# Side-chain replacements in a minibinder against an RNase H domain protein

Our target was an RNase H type-1 domain-containing protein from Candidatus Cloacimonadota. Its site combined the exposed edge of a beta sheet with neighbouring helices, offering backbone hydrogen bonds, a hydrophobic patch and a row of polar side chains.

The target sequence, possibly a single domain of the protein, was: MNNNTYDIFFDGASRGNPGPSGAGAIVIHNGKPYLILSKYIGITTNNVAEYTALKEILLKLEPIIKDKKDIGLIIKCDSELVSKQLTGVYKIKNERLKYLAKGILKTLKRYGNWSITHIPREMNQIADSLATSAIKNALIALKTK

The starting design, a minibinder of 63 residues, was: MTLEELYELVKREIDEATEEAWKEYGNENGNEKVWIVGEPSPAVQRLMFLATALRYVYERMKQ

In silico complex, binder last:
Amino acid sequence: MNNNTYDIFFDGASRGNPGPSGAGAIVIHNGKPYLILSKYIGITTNNVAEYTALKEILLKLEPIIKDKKDIGLIIKCDSELVSKQLTGVYKIKNERLKYLAKGILKTLKRYGNWSITHIPREMNQIADSLATSAIKNALIALKTK
Amino acid sequence: MTLEELYELVKREIDEATEEAWKEYGNENGNEKVWIVGEPSPAVQRLMFLATALRYVYERMKQ
């Protein structure tokens, strides 16, 4: 019987803080890429972009896997702050981040097995590239009117 | 070539593969690319390979 474990890498990018921002994420299942997100999210902060990346990838993933049993989510990001805020080690004071975190944690509660861990930035390069590419492509589209 | 130079080369290759994936999958909405991957494209397969190579180079640099 196959294990229904999904590896989720996410990252946010911002050109300025606040500035044009992007959300990037990749889901890996059975050693293969399963779901990829690259989304321009407008003018915001780096931390909002990171939270938004996780919120968005979970929103896209849920309808695909909602009827599967014994789902495990292994979630990885390169922000120590974000990982510690979402796991309850750090308090979240910013109201917008608090709102995003509540939504993420409510979604994760539906899964019986999940974790969020901090990884070195060098190990999160796909998610980073997806986030920065979203900004680049959105800015190019604006220049072409 | 130094390990640092190799790391930066592989990182640039990752960015190029990401742009290829962006072009391949098209985005009718203009702001978002979302890929539900049944069969990964050549660009996405290359991304996975390059990420593995980058992790290996990075770990050697730490020694």

The binder met the site with three elements. Its first helix lay along target Gln125, Ser129, Ser133 and Asn137. Its strand and the flanking loops paired with the target's backbone from Tyr34 to Tyr40. Its second helix covered target Ile28, Pro33, Met123 and Ile126.

All structures and outcomes here were computed rather than measured, so read each effect on binding as a prediction. Each mutant was built on, and compared with, the best design so far, which I'll call the reference.

1. We began with binder Pro40 to Gly, which was predicted to come out about level with the reference. The proline sat in the loop between the strand and the second helix, resting against target Pro33. Glycine has no side chain and made no lasting contact, while binder Asn31 picked up some packing against target Tyr40. The proline's contact may have been worth little, or the gain elsewhere may have offset its loss. The starting design remained the reference.

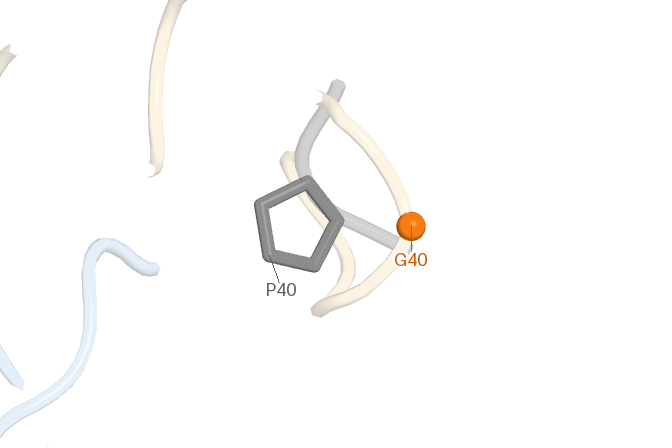
Binder Pro40 to Gly, with the old binder laid onto the new pose and no target residue near enough to draw; close-ups show old side chains in gray, new ones in orange and target residues in blue. Only one of the repeated predictions is pictured each time, with dashes for its possible hydrogen bonds; a bond that most other predictions lack is treated as absent in the text.

2. For binder Glu19 to Val, the computed call was worse. From the first helix, the glutamate had hydrogen-bonded to target Ser133 and Asn137. Valine is short and nonpolar, cannot make those bonds, and found no steady partner. This polar stretch of the target seemed to reward a side chain able to reach it and accept hydrogen bonds, and Glu19 stayed.

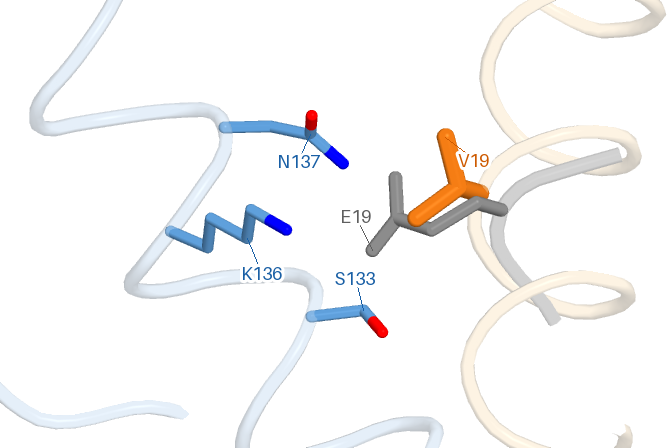
Binder Glu19 to Val, with target Ser133, Lys136 and Asn137.

3. The mutant combining binder Lys11 to Leu and Val37 to Phe, modelled with the target, was seemingly a weaker binder. Lys11, in the first helix, had leaned on target Gln125. Val37, just past the strand, had packed against target Pro33, Tyr34 and Ile36 and shared a backbone hydrogen bond with Tyr34. The mutant could not be placed reliably, so there were no new contacts to read. A phenyl ring might have crowded the end of the strand pairing, but the replacements were not separated, and neither was kept.

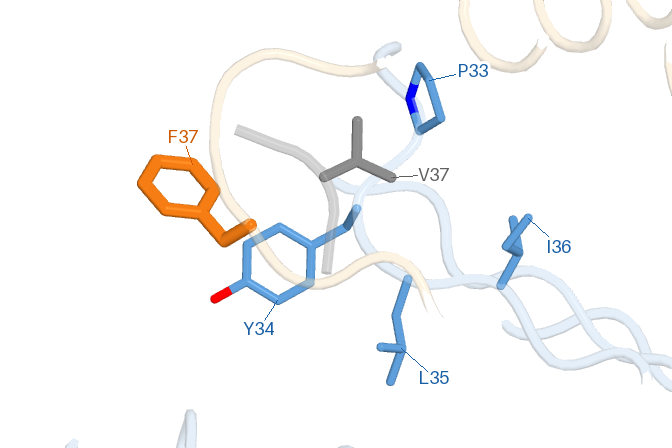
Binder Val37 to Phe, with target Pro33, Tyr34, Leu35 and Ile36.

4. Binder Thr18 to Asn, if put to the test, was expected to fall behind the reference. This first-helix threonine had done two jobs, hydrogen-bonding to target Ser129 and packing against both Ser129 and Leu130. With asparagine, the binder's position became uncertain. Asparagine can also form hydrogen bonds, but it has a different reach and no methyl group, so polarity alone was probably not enough. Thr18 was retained.

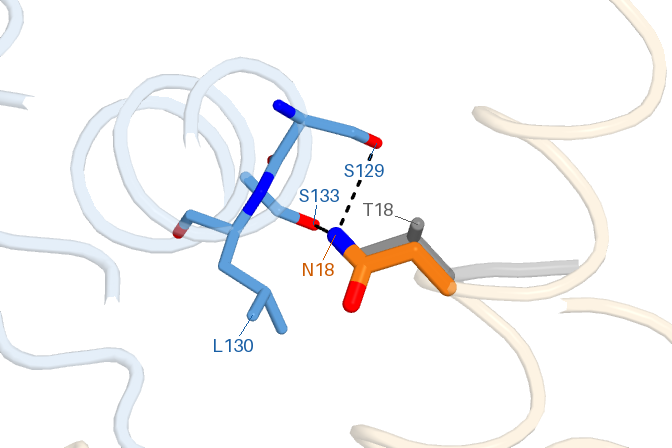
Binder Thr18 to Asn, with target Ser129, Leu130 and Ser133.

5. Next came binder Trp22 to Arg, and the predicted verdict was better. The tryptophan, on the first helix, had lain against target Ser38, Ala134 and Asn137. Arginine kept the contact with Asn137, gave up Ala134, and hydrogen-bonded to target Ser38 and Ser133, bridging the target's strand and helix. A flexible hydrogen-bond donor apparently suited these small polar residues better than a large ring did. This mutant became the reference.

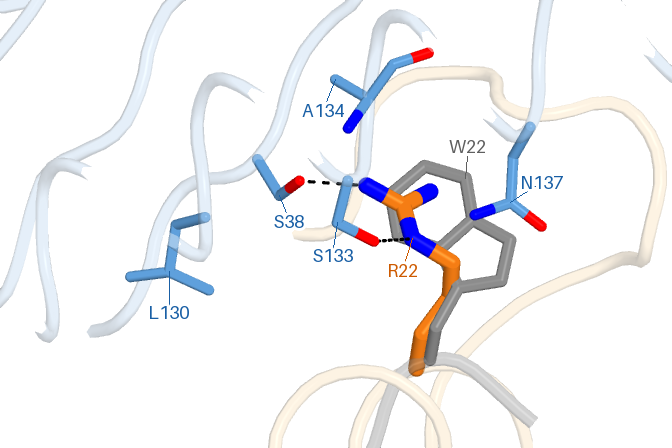
Binder Trp22 to Arg, with target Ser38, Leu130, Ser133, Ala134 and Asn137.

6. In the modelled complex, binder Ala51 to Leu appeared to weaken binding greatly. Both side chains, projecting from the second helix, touched target Ile126, so the contacts alone did not explain the drop. Leucine added bulk without finding any new partner, and perhaps its branched shape fitted the space poorly. The replacement was dropped.

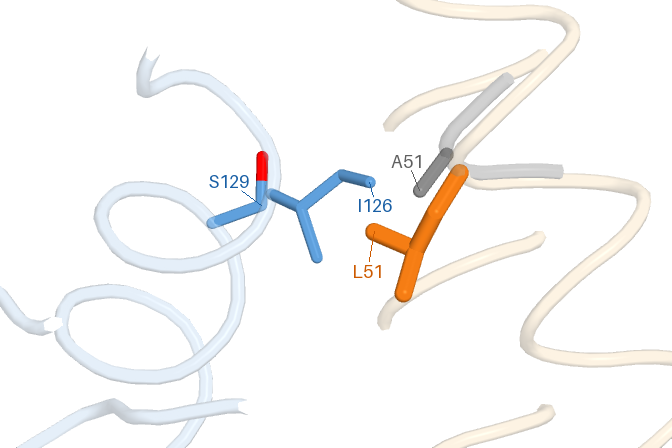
Binder Ala51 to Leu, with the old binder laid onto the new pose, beside target Ile126 and Ser129.

7. Binder Pro40 to Leu was predicted to finish far behind the reference. Leucine still touched target Pro33, but binder Val37 lost its own packing on that residue, and binder Val34 lost contact with target Leu37. Recall that glycine had been tolerated in this loop. The likelier problem was therefore the added bulk, which may have disturbed the neighbouring strand. Pro40 stayed.

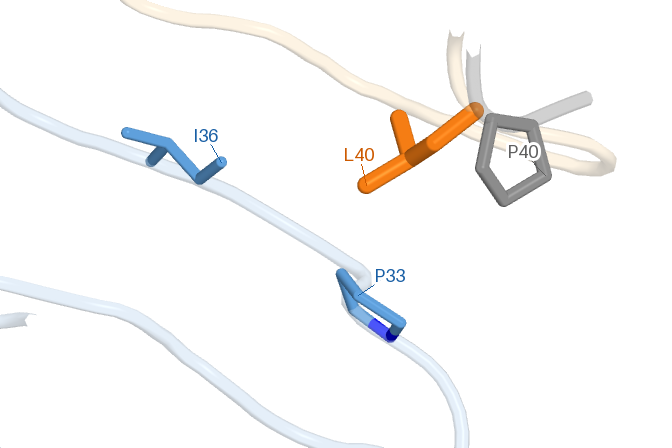
Binder Pro40 to Leu, with target Pro33 and Ile36.

8. For binder Met48 to Arg together with Ala51 to Ser, both in the second helix, the prediction was worse. Met48 had covered target Ile28 and Pro33. Arginine kept Pro33 and hydrogen-bonded to the backbone of target Gly31, but left Ile28, while serine touched target Ile126 as alanine had. Packing was also lost between binder Val34 and target Leu37, and between binder Pro40 and target Pro33. The new bond may not have paid for bringing polar groups onto a hydrophobic patch, although neither replacement could be blamed alone. Both were discarded.

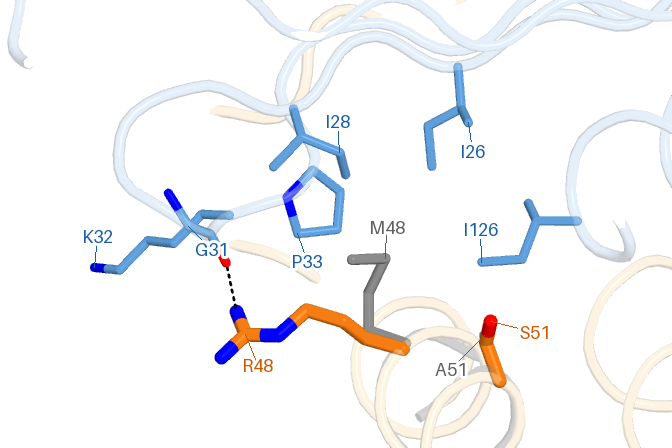
Binder Met48 to Arg and Ala51 to Ser, with target Ile26, Ile28, Gly31, Lys32, Pro33 and Ile126.

9. The mutant with binder Asp15 to Glu and Leu47 to Tyr looked, as modelled, like a far weaker binder. Asp15, in the first helix, had hydrogen-bonded to target Ser129, and Leu47, in the second, had packed against target Ile126. No trustworthy arrangement of the new complex emerged. Both replacements lengthened side chains facing the same target helix, so crowding by either was plausible. The reference stood.

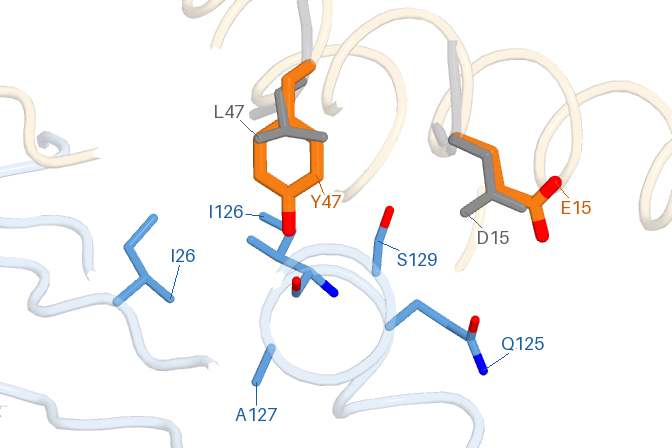
Binder Asp15 to Glu and Leu47 to Tyr, laid onto the earlier design's pose, with target Ile26, Gln125, Ile126, Ala127 and Ser129.

10. Binder Lys11 to Glu with Asp15 to Ile was expected to trail the reference by a wide margin. Lys11 had only grazed target Gln125 in this reference, whereas glutamate packed against it and formed a hydrogen bond. Binder Arg22 and Tyr58 also gained packing, on target Ser133 and Pro120 respectively. However, isoleucine merely brushed target Ser129, which lost its hydrogen bonds to binder positions 15 and 18. That loss probably outweighed the gains, though the pair left the cause unproven. Neither replacement went forward.

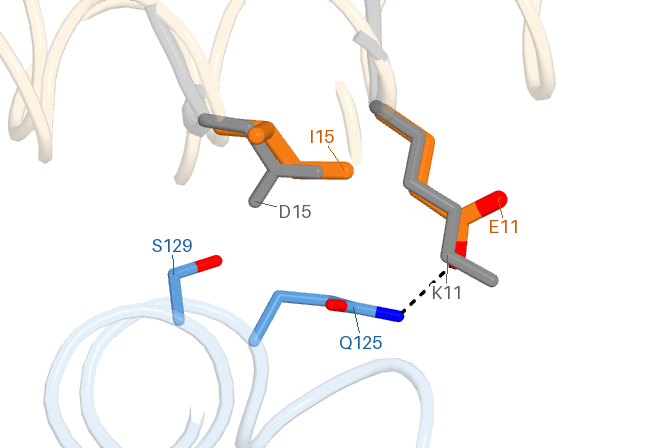
Binder Lys11 to Glu and Asp15 to Ile, with target Gln125 and Ser129.

11. Binder Ile14 to Gln drew a computed call of far worse. The isoleucine, in the first helix, had made only glancing contact with target Gln125 and Ser129, yet the mutant had no dependable placement on the target. Such light contacts hardly accounted for the result. A hydrophobic residue here may have supported the binder's own fold, and Ile14 was kept.

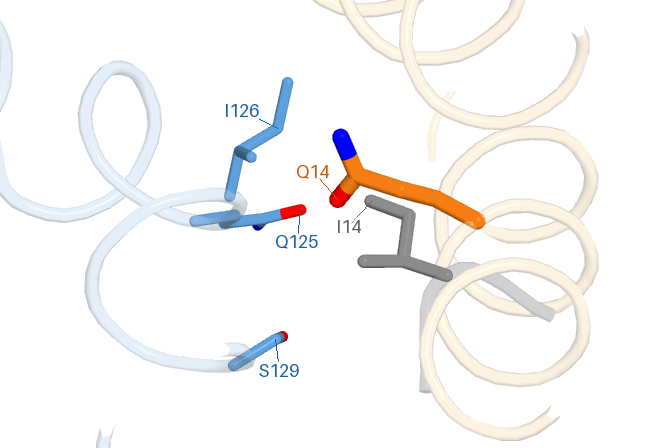
Binder Ile14 to Gln, with target Gln125, Ile126 and Ser129.

12. Modelled against the target, binder Lys33 to Met seemed to give a far stronger binder. This strand position kept its backbone hydrogen bond with target Ser38, and methionine now packed against that serine too. Binder Arg22 gained packing on target Ser133, as did binder Trp35 on target Pro33 and Tyr34. In exchange, binder Glu32 lost its salt bridges to target Lys39 and Lys60, and binder Val34 lost contact with target Leu37. An uncharged chain of similar length may have let the strand settle more snugly. This mutant, carrying Arg22 and Met33, became the reference.

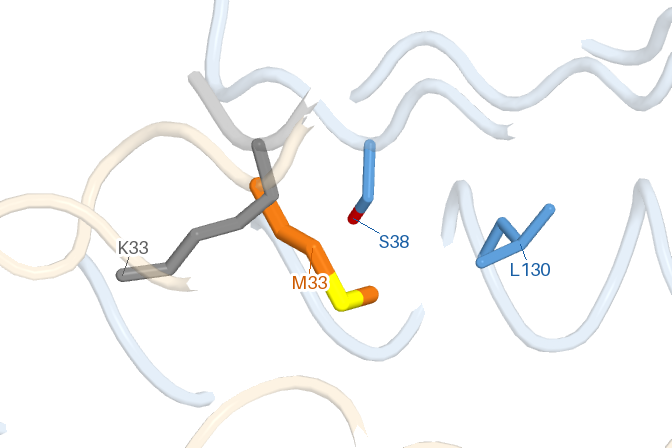
Binder Lys33 to Met, with target Ser38 and Leu130.

13. Binder Trp35 to Tyr with Ala51 to Met was predicted to come out ahead of the reference. On the strand, tyrosine preserved the packing against target Pro33 through Ile36 and the backbone bond to Ile36. In the second helix, where alanine had reached only target Ile126, methionine also reached target Phe9 and Ile28. Binder Tyr7 gained a hydrogen bond to the backbone of target Glu122, and binder Ile14 settled against target Gln125 and Ile126. Unbranched methionine may have threaded into space that leucine could not use, but the surrounding sequence differed, and neither replacement was tried alone. Both entered the new reference.

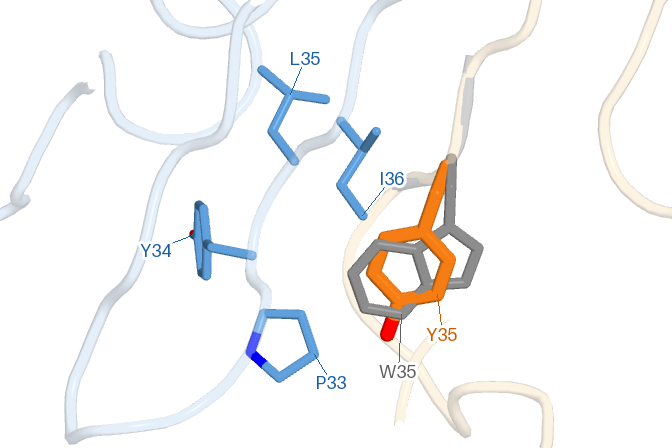
Binder Trp35 to Tyr, with target Pro33, Tyr34, Leu35 and Ile36.

14. For binder Ile36 to Tyr, the predicted call was no real difference. This strand isoleucine had rested on target Leu35, and tyrosine kept that contact while extending to target Ile64. There seemed to be room for a ring, but touching more of the target brought no clear benefit. The binder kept its isoleucine.

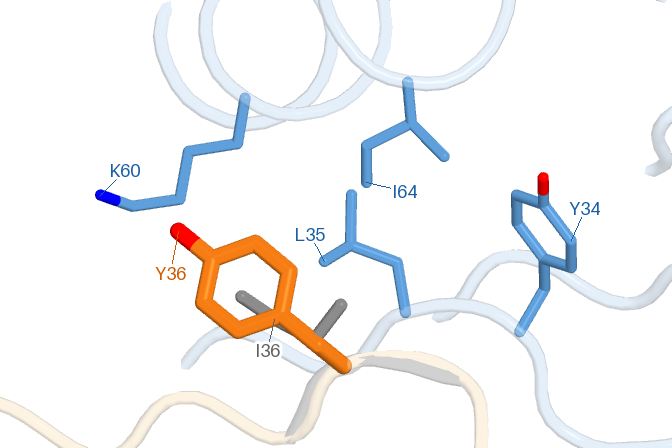
Binder Ile36 to Tyr, with target Tyr34, Leu35, Lys60 and Ile64.

15. The binder Asn31 to Val mutant, in its modelled complex, appeared to bind far more weakly. Asn31, in the loop leading into the strand, had shared a backbone hydrogen bond with target Tyr40. Valine lost it and only skimmed target Ser38 and Lys39. A side chain can cost a backbone bond by changing a loop's shape. Asparagine readily adopts turn conformations that beta-branched valine resists, which may have mattered here. Asn31 stayed.

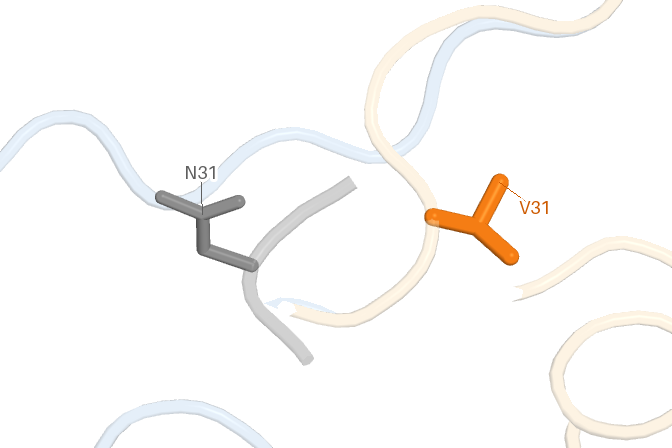
Binder Asn31 to Val, with the old binder laid onto the new pose and no target residue near enough to draw.

16. Binder Lys11 to Ala was expected to run about even with the reference. Alanine still touched target Gln125 from the first helix, as lysine had, suggesting that the long chain and its charge contributed little. In hindsight, that cast more suspicion on the partner replacements in mutants 3 and 10, without clearing leucine or glutamate at this position. The reference was unchanged.

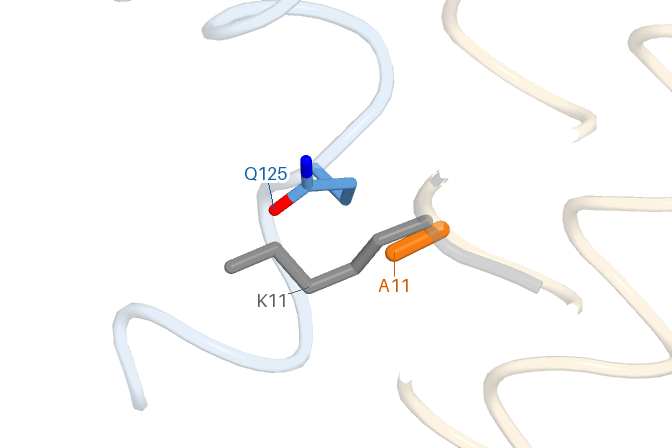
Binder Lys11 to Ala, with target Gln125.

The best design overall was mutant 13, which carried Trp22 to Arg, Lys33 to Met, Trp35 to Tyr and Ala51 to Met. It was predicted to be far better than the starting design, and its interface was modelled with confidence.

Its sequence was: MTLEELYELVKREIDEATEEARKEYGNENGNEMVYIVGEPSPAVQRLMFLMTALRYVYERMKQ

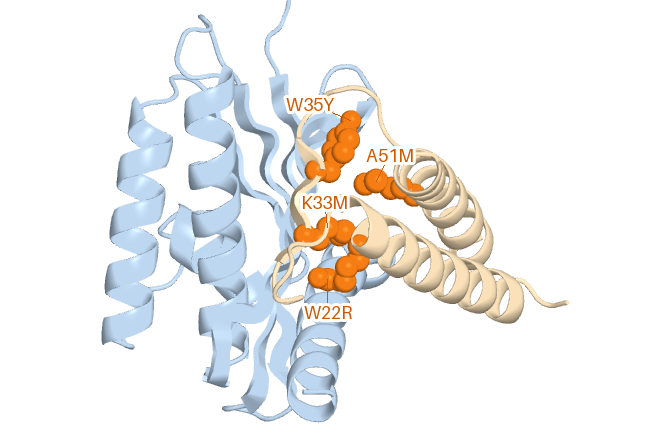
The whole final complex, with the target in pale blue, the binder in pale orange and the side chains that differ from the start as orange spheres.

So what did this target want from a binder? Along its sheet edge, the predictions favored unbroken backbone pairing through binder positions 31, 33, 35 and 37. The preferred side chains were asparagine in the loop at 31, methionine rather than lysine at 33, an aromatic ring at 35 and a compact valine at 37. Along the target's polar helix face, they favored hydrogen-bonding residues: binder Asp15 and Thr18 for target Ser129, binder Glu19 for target Ser133 and Asn137, and binder Arg22 spanning target Ser38 and Ser133. Around the hydrophobic patch of target Phe9, Ile28 and Ile126, they favored nonpolar binder residues, namely Ile14, Met48 and Met51, the last tested only alongside Tyr35.

The predictions argued against valine at binder positions 19 and 31, asparagine at 18, glutamine at 14, and leucine at 40 or 51. Less certainly, because they came in pairs, they also disfavored polar residues at 48 and 51, rings at 37 and 47, and replacing Asp15. Alanine at 11, tyrosine at 36 and glycine at 40 were each tolerated, with no predicted gain.